# Side-chain swaps in an antibody Fv directed at a Vulcanisaeta DUF5678 protein

## The starting design

The target was a DUF5678 domain-containing protein from Vulcanisaeta, possibly a single domain of it. All structures and effects on binding here are a model's predictions, presumably reasonable but never measured.

Target sequence: MDRLEDRVKEYVIRYMDPDKFGGKIFVIHDKDIMEFTDLSKARSAAFSMPGISIVIAVPKKDEVDEAFMKFMKLIKGS

Starting Fv: VH: QVQLKESGPGILQPSQTLSLTCSFSGFSLSTYLMAISWIRQPSGKGLEWLAHIWWDDLEDYNPSLKSRLKISKDTSNNQVFLKITSVDTADTATYYCVQWSRSYWGQGTSVTVSS VL: DIVLTQSPGSLAVSLGQRATISCRASESLSHNGLDFLHWYQQKPGQPPKLLIYRASRRLSGIPDRFSGSGSRTDFTLTINPVEADDVATYYCQQAYDDPFTFGAGTKLEIK

Structure prediction before any mutation:
């Protein structure tokens, strides 16, 4: 069956893109994808639903640092 | 298997501090996005959310009660605590601890503030 | 705070008939076209039990005679057909904004 870790990697690769989605927060639950700009509201929405939610907070373009870029290269290369 | 169990004083006097404990098993509060909530229900009445505490120590409170509430946790012992200061007869209720994402509610603990 | 107004406060329905419970929100509960309104069943002496989440999604193990519909501010829980085991109080709950709030409840009885 699908591993949670593999699903998380897929969503990170797709949505963790500061050029496209900087400052956005995505909550993924089942096959529904929800976009927020407020982390507290995103957490509350995720928490309120039964099952597993994946929360991806995308840094703003001007907040991207070397550690973030290194992380993204690692995730994409694996 | 997830379990949550509340414990509290049963009966207390007005102006005292109500202290509640949620003891749980089957999950860890250190897990990403895990949170425990406190909700109360006066006898024969509706439900009122009180507070959340999150895996990363964030605390959220019902604004109408915030000045009287303090939530805290002991992650290593799988416990969450709620204190309500300066209680009144309006605080008489059944108190539940809740893990929403797994849809688990404790059985509740009855609290009476006697006049 | 978002106010949820349930109607009716109580209803009596014959076995095998349809029960309809309404919940109206003081503001829209829609986010990205998804409505953050949940329905709970509570039997005496028990904690509430989640039935429906996000307006229309049945939780696993809930019979399909329970259904939810509606959007934005107007929502409906339908029980069809009503069975004796359905005697309970039903609450709607919003998870759109803090604080989470509940309706006052609708008591279902068999007549």
């Amino acid at each position: 069956m699908d591993r949670l870790e593999d699903r998380v990697k897929e969503y990170v690769i797709r949505y963790m893109d500061p050029d496209k989605f900087g400052g956005k927060i995505f909550v993924i639950h089942d096959k529904d994808i929800m976009e927020f700009t407020d982390l507290s509201k995103a957490r509350s929405a995720a928490f309120s639903m039964p099952g597993i939610s994946i929360v991806i907070a995308v840094p703003k373009k001007d907040e991207v640092d070397e550690a973030f870029m290194k992380f993204m290269k690692l995730i994409k290369g694996s | 298997q997830v379990q949550l169990k509340e414990s509290g004083p049963g009966i207390l006097q007005p102006s005292q501090t109500l202290s509640l404990t949620c003891s749980f098993s089957g999950f860890s509060l250190s897990t990403y996005l895990m949170a425990i909530s406190w909700i109360r229900q006066p006898s024969g009445k509706g439900l009122e959310w009180l507070a959340h505490i999150w895996w990363d120590d964030l605390e959220d409170y019902n604004p109408s009660l915030k000045s009287r509430l303090k939530i805290s946790k002991d992650t290593s012992n799988n416990q969450v605590f709620l204190k309500i200061t300066s209680v009144d007869t309006a605080d008489t209720a059944t108190y539940y601890c809740v893990q929403w994402s797994r849809s688990y509610w404790g059985q509740g603990t009855s609290v009476t503030v006697s006049s | 705070d978002i106010v949820l107004t349930q109607s009716p406060g109580s209803l009596a329905v014959s076995l095998g008939q349809r029960a309809t419970i309404s919940c109206r929100a003081s503001e829209s509960l829609s986010h990205n076209g998804l409505d953050f309104l949940h329905w709970y069943q509570q039997k005496p002496g028990q904690p509430p039990k989640l039935l429906i989440y996000r307006a229309s999604r049945r939780l696993s193990g809930i019979p399909d005679r329970f259904s939810g519909s509606g959007s934005r501010t107007d929502f409906t829980l339908t029980i069809n057909p009503v069975e004796a085991d359905d005697v309970a109080t039903y609450y709607c709950q919003q998870a759109y904004d803090d604080p989470f709030t509940f309706g006052a409840g609708t008591k279902l009885e068999i007549k």

Heavy- and light-chain residues carry the prefixes H: and L:, and unprefixed residues belong to the target. Numbering is sequential along each chain and follows no antibody scheme.

The Fv lay across a target helix and its neighbouring strands and loop. On the helix, H:A35, H:H52, H:W54 and H:W100 surrounded F47, while H:D56 formed a salt bridge with R43. The light chain covered the strand from D32 to F36, pairing L:R54 and L:R57 with D32, and reached P50 in the loop. Each candidate was made from the running best and replaced it only if predicted to be better.

## L:L34→Y

L:L34, in CDR-L1, rested against D32 and M34. With tyrosine installed, the binder was predicted to be superior and became the running best. The ring kept both contacts, while L:R54 gained M34, L:F36 gained target F36, and H:W100 gained S48. A broad aromatic face probably seated the light chain better on the strand.

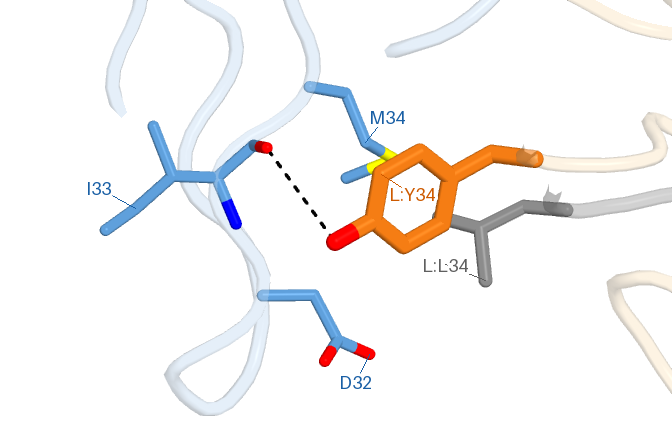
L:L34→Y beside D32, I33 and M34, with the old side chain gray, the new one orange and target residues blue. In every panel, a dashed line is a polar contact in that particular model; the text counts only contacts that most of the models share.

## L:Y34→T + L:Y96→F

L:Y34 covered D32 and M34, whereas L:Y96 only grazed K41. With these swaps in place, the modelled binder underperformed the running best. Threonine reached only M34, which L:R54 lost, although L:Y53 gained a hydrogen bond to D30. Phenylalanine remained marginal at K41, so reduced strand coverage was the likelier cause.

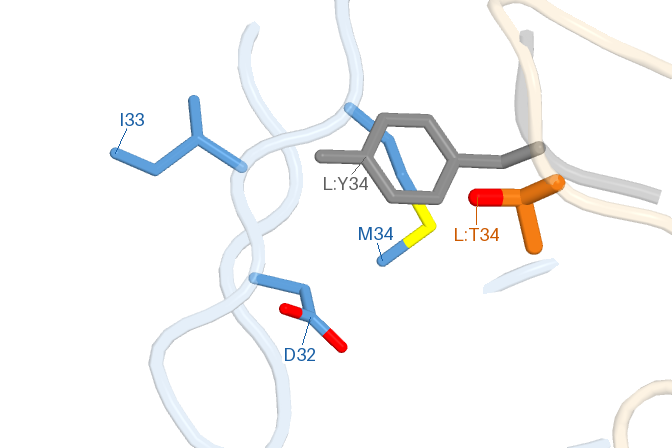
L:Y34→T near D32, I33 and M34.

## L:R57→K

L:R57, in CDR-L2, formed a salt bridge with D32. In predicted standing, the swap was about level with the running best and was not retained. Lysine preserved the bridge, suggesting that either positive side chain could serve.

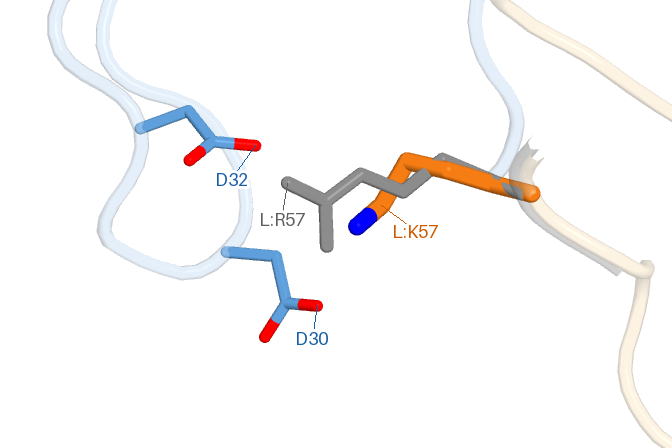
L:R57→K near D30 and D32.

## H:I36→W + H:W55→E + L:N32→L + L:F100→V

H:I36 skirted F47, H:W55 lay against R43, L:N32 touched E35, and L:F100 spanned S44, F47 and S48. Against the target, these swaps made for a far worse predicted binder. The new tryptophan stayed peripheral and leucine kept E35, but glutamate and valine made no steady contact, and the heavy chain lost V55. Removing two aromatics from the helix plausibly contributed, though neither was tested alone.

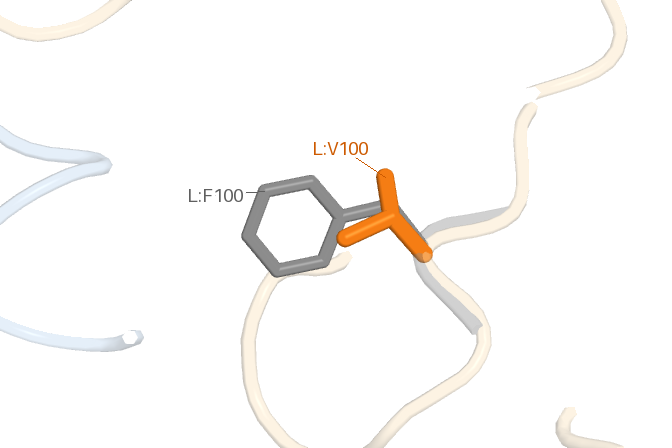
L:F100→V, with the old binder laid onto the new pose and no target residue close enough to draw.

## H:W100→F + L:H31→Q

H:W100, in CDR-H3, contacted F47 and S48, while L:H31 touched F36 and K41. With this pair installed, the binder was expected to prove superior, and both swaps were carried forward. Phenylalanine kept F47, and neighbouring H:S101 gained a backbone-to-backbone hydrogen bond with it. Glutamine kept F36 and bonded to the E35 backbone. The smaller ring may have let the loop approach more closely, but either swap could have supplied the gain.

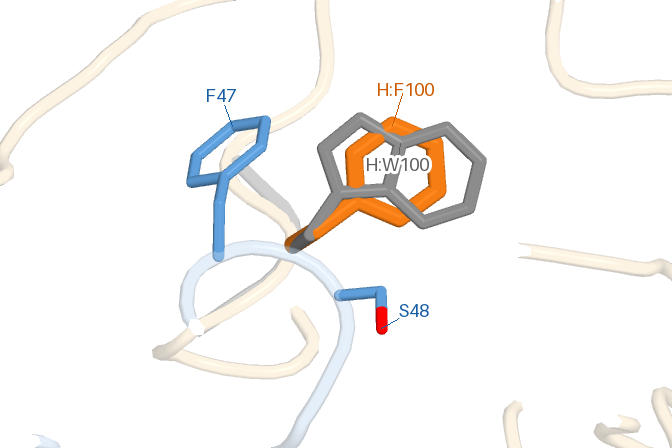
H:W100→F beside F47 and S48.

## H:Y32→S + H:L58→I + L:Y34→H + L:Y53→E

H:Y32 hydrogen-bonded to the V55 backbone, and H:L58 grazed R43. L:Y34 covered D32 and M34, and framework residue L:Y53 met H29 and P50. So modified, the binder appeared in the model to underperform the running best. Isoleucine and histidine kept their predecessors' contacts, but serine lost V55 and glutamate only brushed its neighbours. L:R54 lost packing on the strand, and L:L59 left P50. Replacing three tyrosines probably thinned the interface in several places.

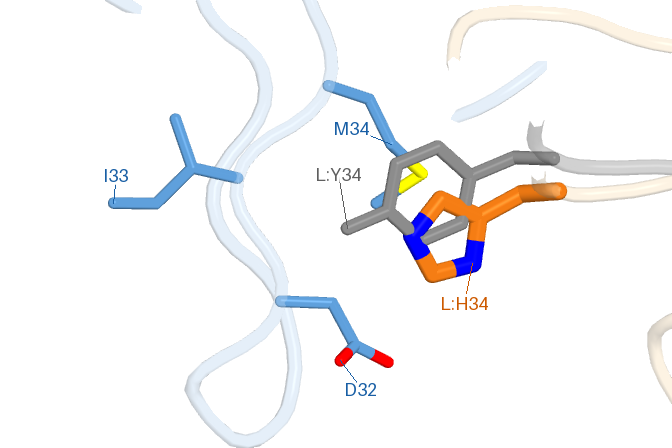
L:Y34→H near D32, I33 and M34.

## H:A35→M

H:A35 sat directly against F47. The computed standing of this candidate was below the running best. Methionine still touched F47, but H:H52 no longer did, suggesting that the longer side chain crowded the pocket.

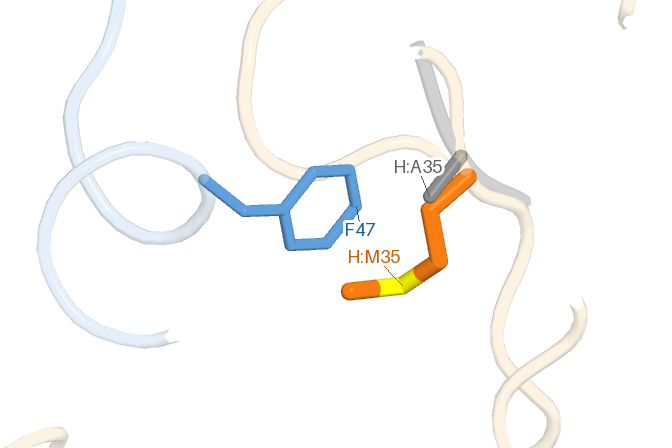
H:A35→M beside F47.

## L:Y96→D + L:D97→N

In CDR-L3, L:Y96 now lay against K41 and hydrogen-bonded to it, while L:D97 only grazed it. Against the target, the pair left predicted binding essentially unchanged and was not adopted. Both replacements merely brushed K41, with no salt bridge from aspartate, and L:Q31 lost its bond to E35. The K41 contact apparently contributed little.

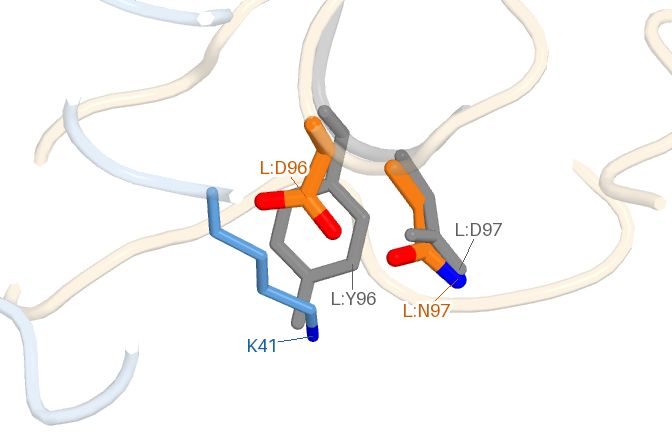
L:Y96→D + L:D97→N near K41.

## H:D56→G + H:S103→A + L:F36→Y + L:Y53→R

H:D56 paired with R43, and H:S103 lay at the edge of P50. L:F36 nestled among M34, F36, A45 and M49, while L:Y53 met H29 and P50. With these swaps installed, the binder was predicted to be far inferior, and the model could not place it reliably. No contacts could therefore explain the result. Losing a salt bridge and adding polarity at a hydrophobic patch were both plausible costs.

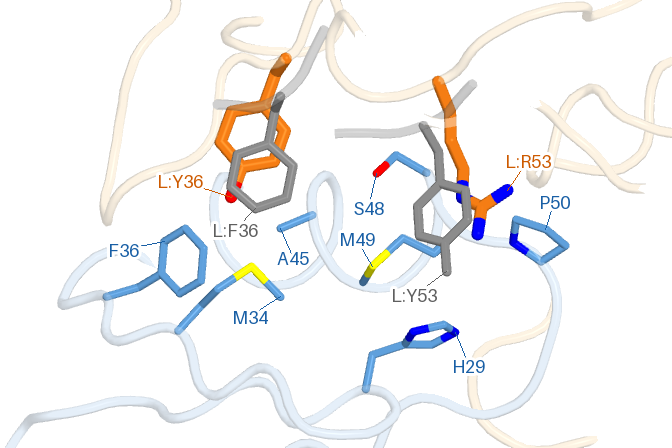
L:F36→Y + L:Y53→R with H29, M34, F36, A45, S48, M49 and P50.

## H:W55→L + H:F100→V + H:S101→R + L:Y53→L

H:W55 contacted R43, H:F100 contacted F47, and L:Y53 touched H29 and P50. H:S101 made backbone hydrogen bonds with F47 and G51. With this set in place, the modelled binder fell far short of the running best, and its position on the target was uncertain. Losing three aromatics may have been responsible, as may forcing arginine into a close backbone contact.

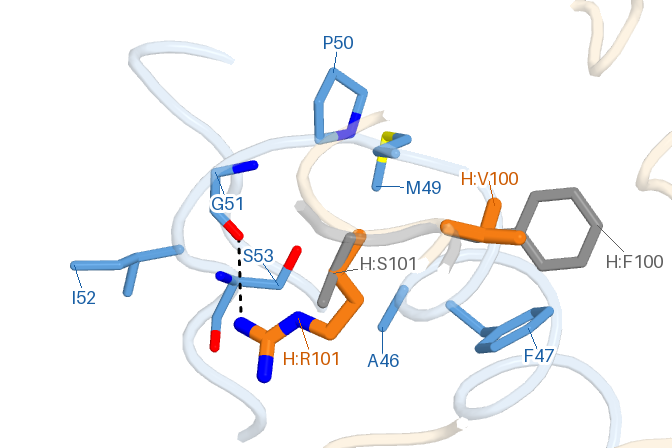
H:S101→R + H:F100→V with A46, F47, M49, P50, G51, I52 and S53.

## L:N32→Q

L:N32 hydrogen-bonded to the E35 backbone. The swap stood roughly level with the running best in predicted binding and was set aside. The longer amide lay against E35 without that bond, which was presumably dispensable or offset by the packing.

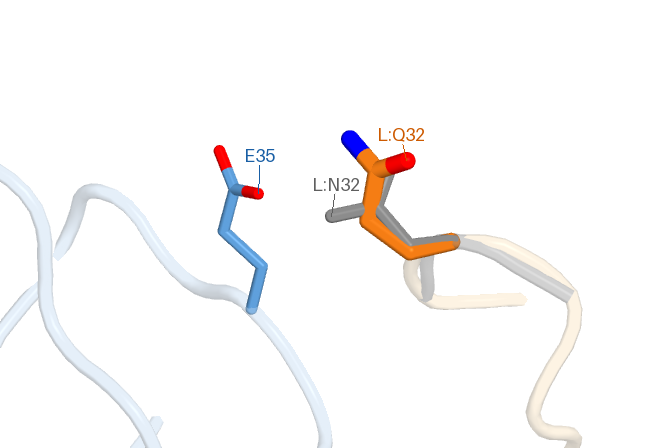
L:N32→Q beside E35.

## L:A95→N

L:A95 lay just within reach of A45 and S48. Against the target, asparagine made for a far worse predicted binder. It hydrogen-bonded to S48 and the S44 backbone, but L:H38 lost its bond to S48, L:D98 its bond to S44, and L:F36 its contact with M49. The larger polar group seemed to displace established interactions in making its own.

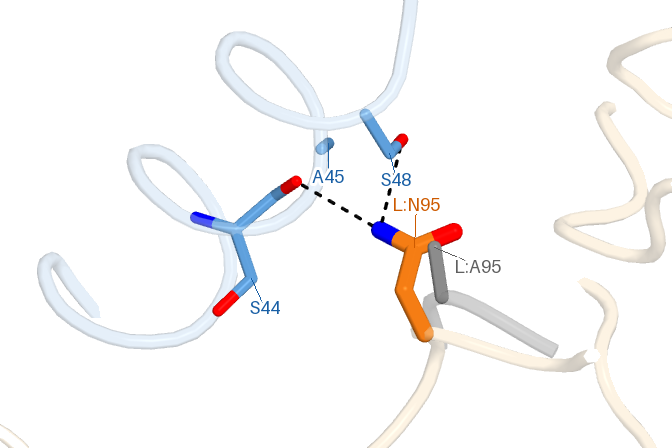
L:A95→N beside S44, A45 and S48.

## H:D56→F + H:Q99→L + L:N32→K + L:A95→P

H:D56 paired with R43, and L:N32 bonded to the E35 backbone. H:Q99 grazed F47, as L:A95 did A45 and S48. With these swaps installed, the binder was expected to prove inferior. Phenylalanine gave up the salt bridge, H:W55 left R43, and leucine made no steady contact. Lysine paired with E35 but approached the like-charged K24. Proline pressed on S48, and L:F36 again lost M49. The weakened hold on R43 was one of several possible causes.

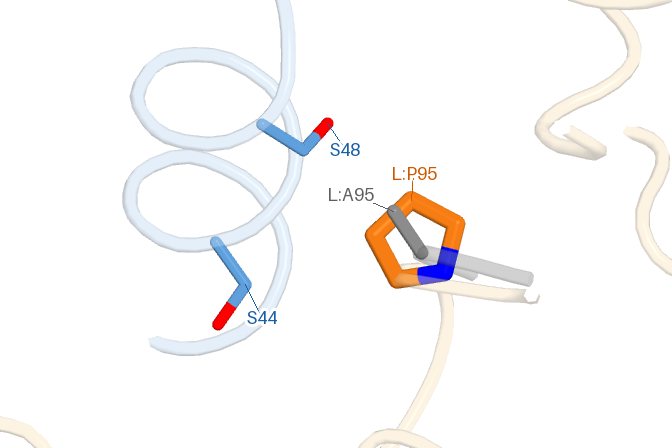
L:A95→P near S44 and S48.

## H:L33→V + H:S37→A + L:A95→G + L:D98→S

H:L33 rested on V55, and L:D98 hydrogen-bonded to S44. H:S37 bordered F47, and L:A95 bordered A45 and S48. With all four replaced, the binder appeared to underperform the running best in the prediction. The new alanine touched F47 and glycine stayed marginal, but valine and serine lost their partners. H:W55 also left R43, and H:S101 lost its bond to F47. The shortened side chains probably lacked the necessary reach.

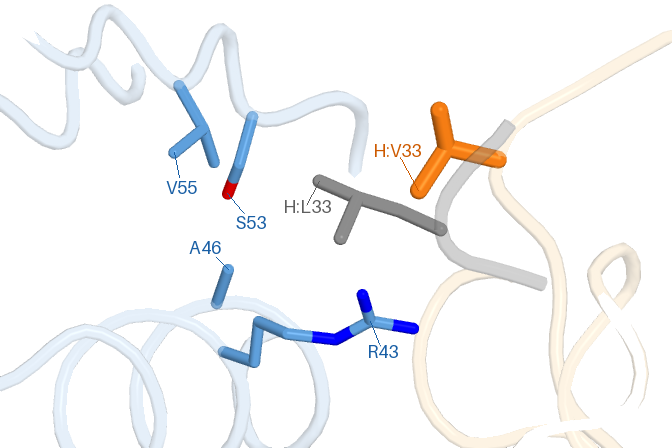
H:L33→V with R43, A46, S53 and V55.

## H:L58→D + H:D60→I + L:L59→F + L:F100→W

H:L58 grazed R43, and H:D60 had no steady target contact. L:L59 touched P50, while L:F100 lay on S44 and S48. In computed standing, this set outperformed the running best and replaced it. Tryptophan hydrogen-bonded to S44 and packed against F47 and S48, and phenylalanine kept P50. Neither heavy-chain swap added a contact. The indole, offering both a wider surface and a hydrogen-bond donor, was the most plausible contributor, although it was not isolated.

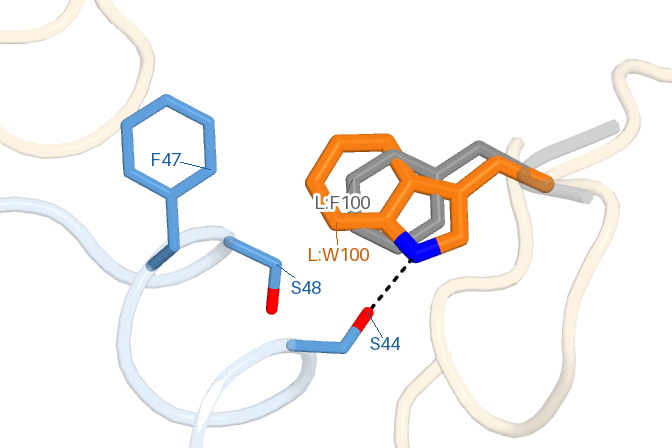
L:F100→W beside S44, F47 and S48.

## H:A35→V

H:A35 still abutted F47. Against the target, valine made for a worse predicted binder. It kept F47, and the contacts offered no explanation. Together with the methionine result, this suggested room for little more than a methyl group.

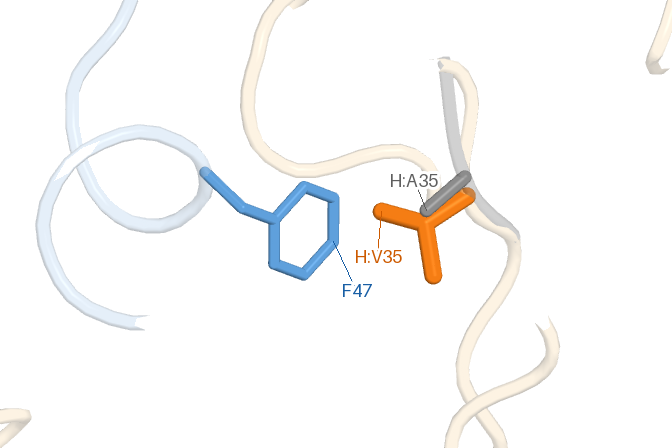
H:A35→V beside F47.

## L:Y96→N + L:D98→Y

L:Y96 packed and hydrogen-bonded with K41, while L:D98 now only skimmed S40 and S44. With this pair installed, the binder was predicted to be about equivalent, so the running best remained. Asparagine retained little contact with K41, and L:Q31 lost its E35 bond, but the new tyrosine settled on S44 and L:A95 gained a backbone bond there. Gains and losses may have cancelled at this tolerant edge.

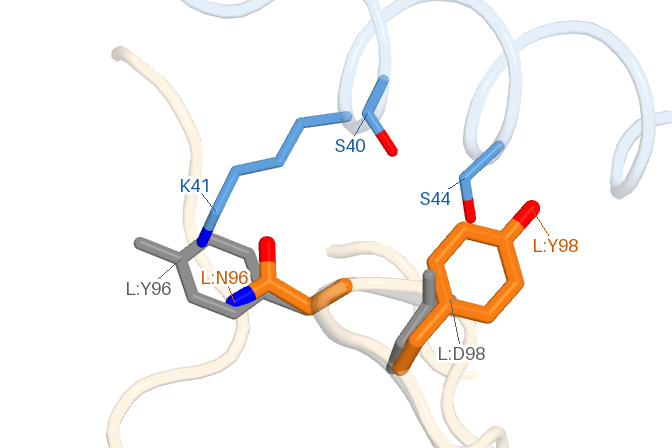
L:D98→Y + L:Y96→N near S40, K41 and S44.

## L:Y34→L

L:Y34 covered D32 and M34. With the original leucine back in place, the modelled binder underperformed the running best. Leucine reached only M34, L:R54 lost M34, and H:Y32 lost its bond to V55. The reversal supported the inference that tyrosine helped seat the Fv on the strand.

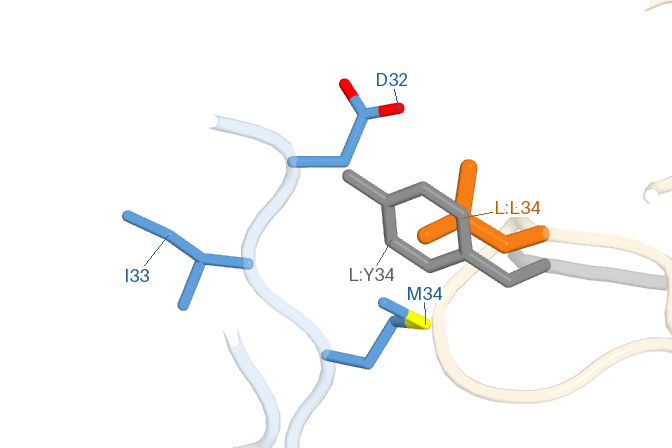
L:Y34→L near D32, I33 and M34.

## The final design

The best design overall carried H:L58→D + H:D60→I + H:W100→F + L:H31→Q + L:L34→Y + L:L59→F + L:F100→W. It had a confidently modelled interface and was predicted to bind far better than the starting Fv.

Final Fv: VH: QVQLKESGPGILQPSQTLSLTCSFSGFSLSTYLMAISWIRQPSGKGLEWLAHIWWDDDEIYNPSLKSRLKISKDTSNNQVFLKITSVDTADTATYYCVQFSRSYWGQGTSVTVSS VL: DIVLTQSPGSLAVSLGQRATISCRASESLSQNGYDFLHWYQQKPGQPPKLLIYRASRRFSGIPDRFSGSGSRTDFTLTINPVEADDVATYYCQQAYDDPWTFGAGTKLEIK

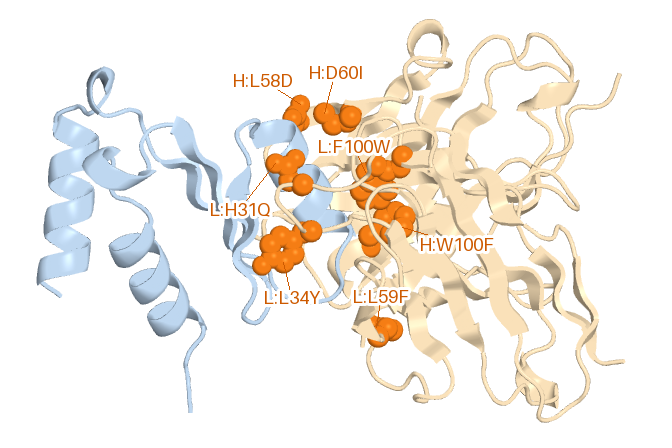
The final complex, with the target pale blue, the binder pale orange and side chains differing from the start as orange spheres.

## What the target wants from a binder

On the helix, the predictions favored an aromatic enclosure for F47, built from H:H52, H:W54, H:F100 and L:W100, with a small alanine at H:35. L:W100 and L:H38 supplied hydrogen bonds to S44 and S48, and alanine at L:95 left them room. R43 was held by H:W54, H:W55 and acidic H:D56, although their importance was tested only in combined swaps.

On the strand, the clearest preference was for tyrosine at L:34, over D32 and M34, alongside positive charges at L:54 and L:57. Hydrophobic and aromatic residues completed the interface: L:F36 on M34 and M49, L:Y53 and L:F59 on P50, and H:Y32 and H:L33 at V55. The K41 edge and L:32 tolerated some variation.

The predictions disfavored enlarging H:A35, placing asparagine at L:95, shrinking L:Y34 and stripping several aromatics at once. New hydrogen bonds were a poor trade when they came at the expense of established contacts.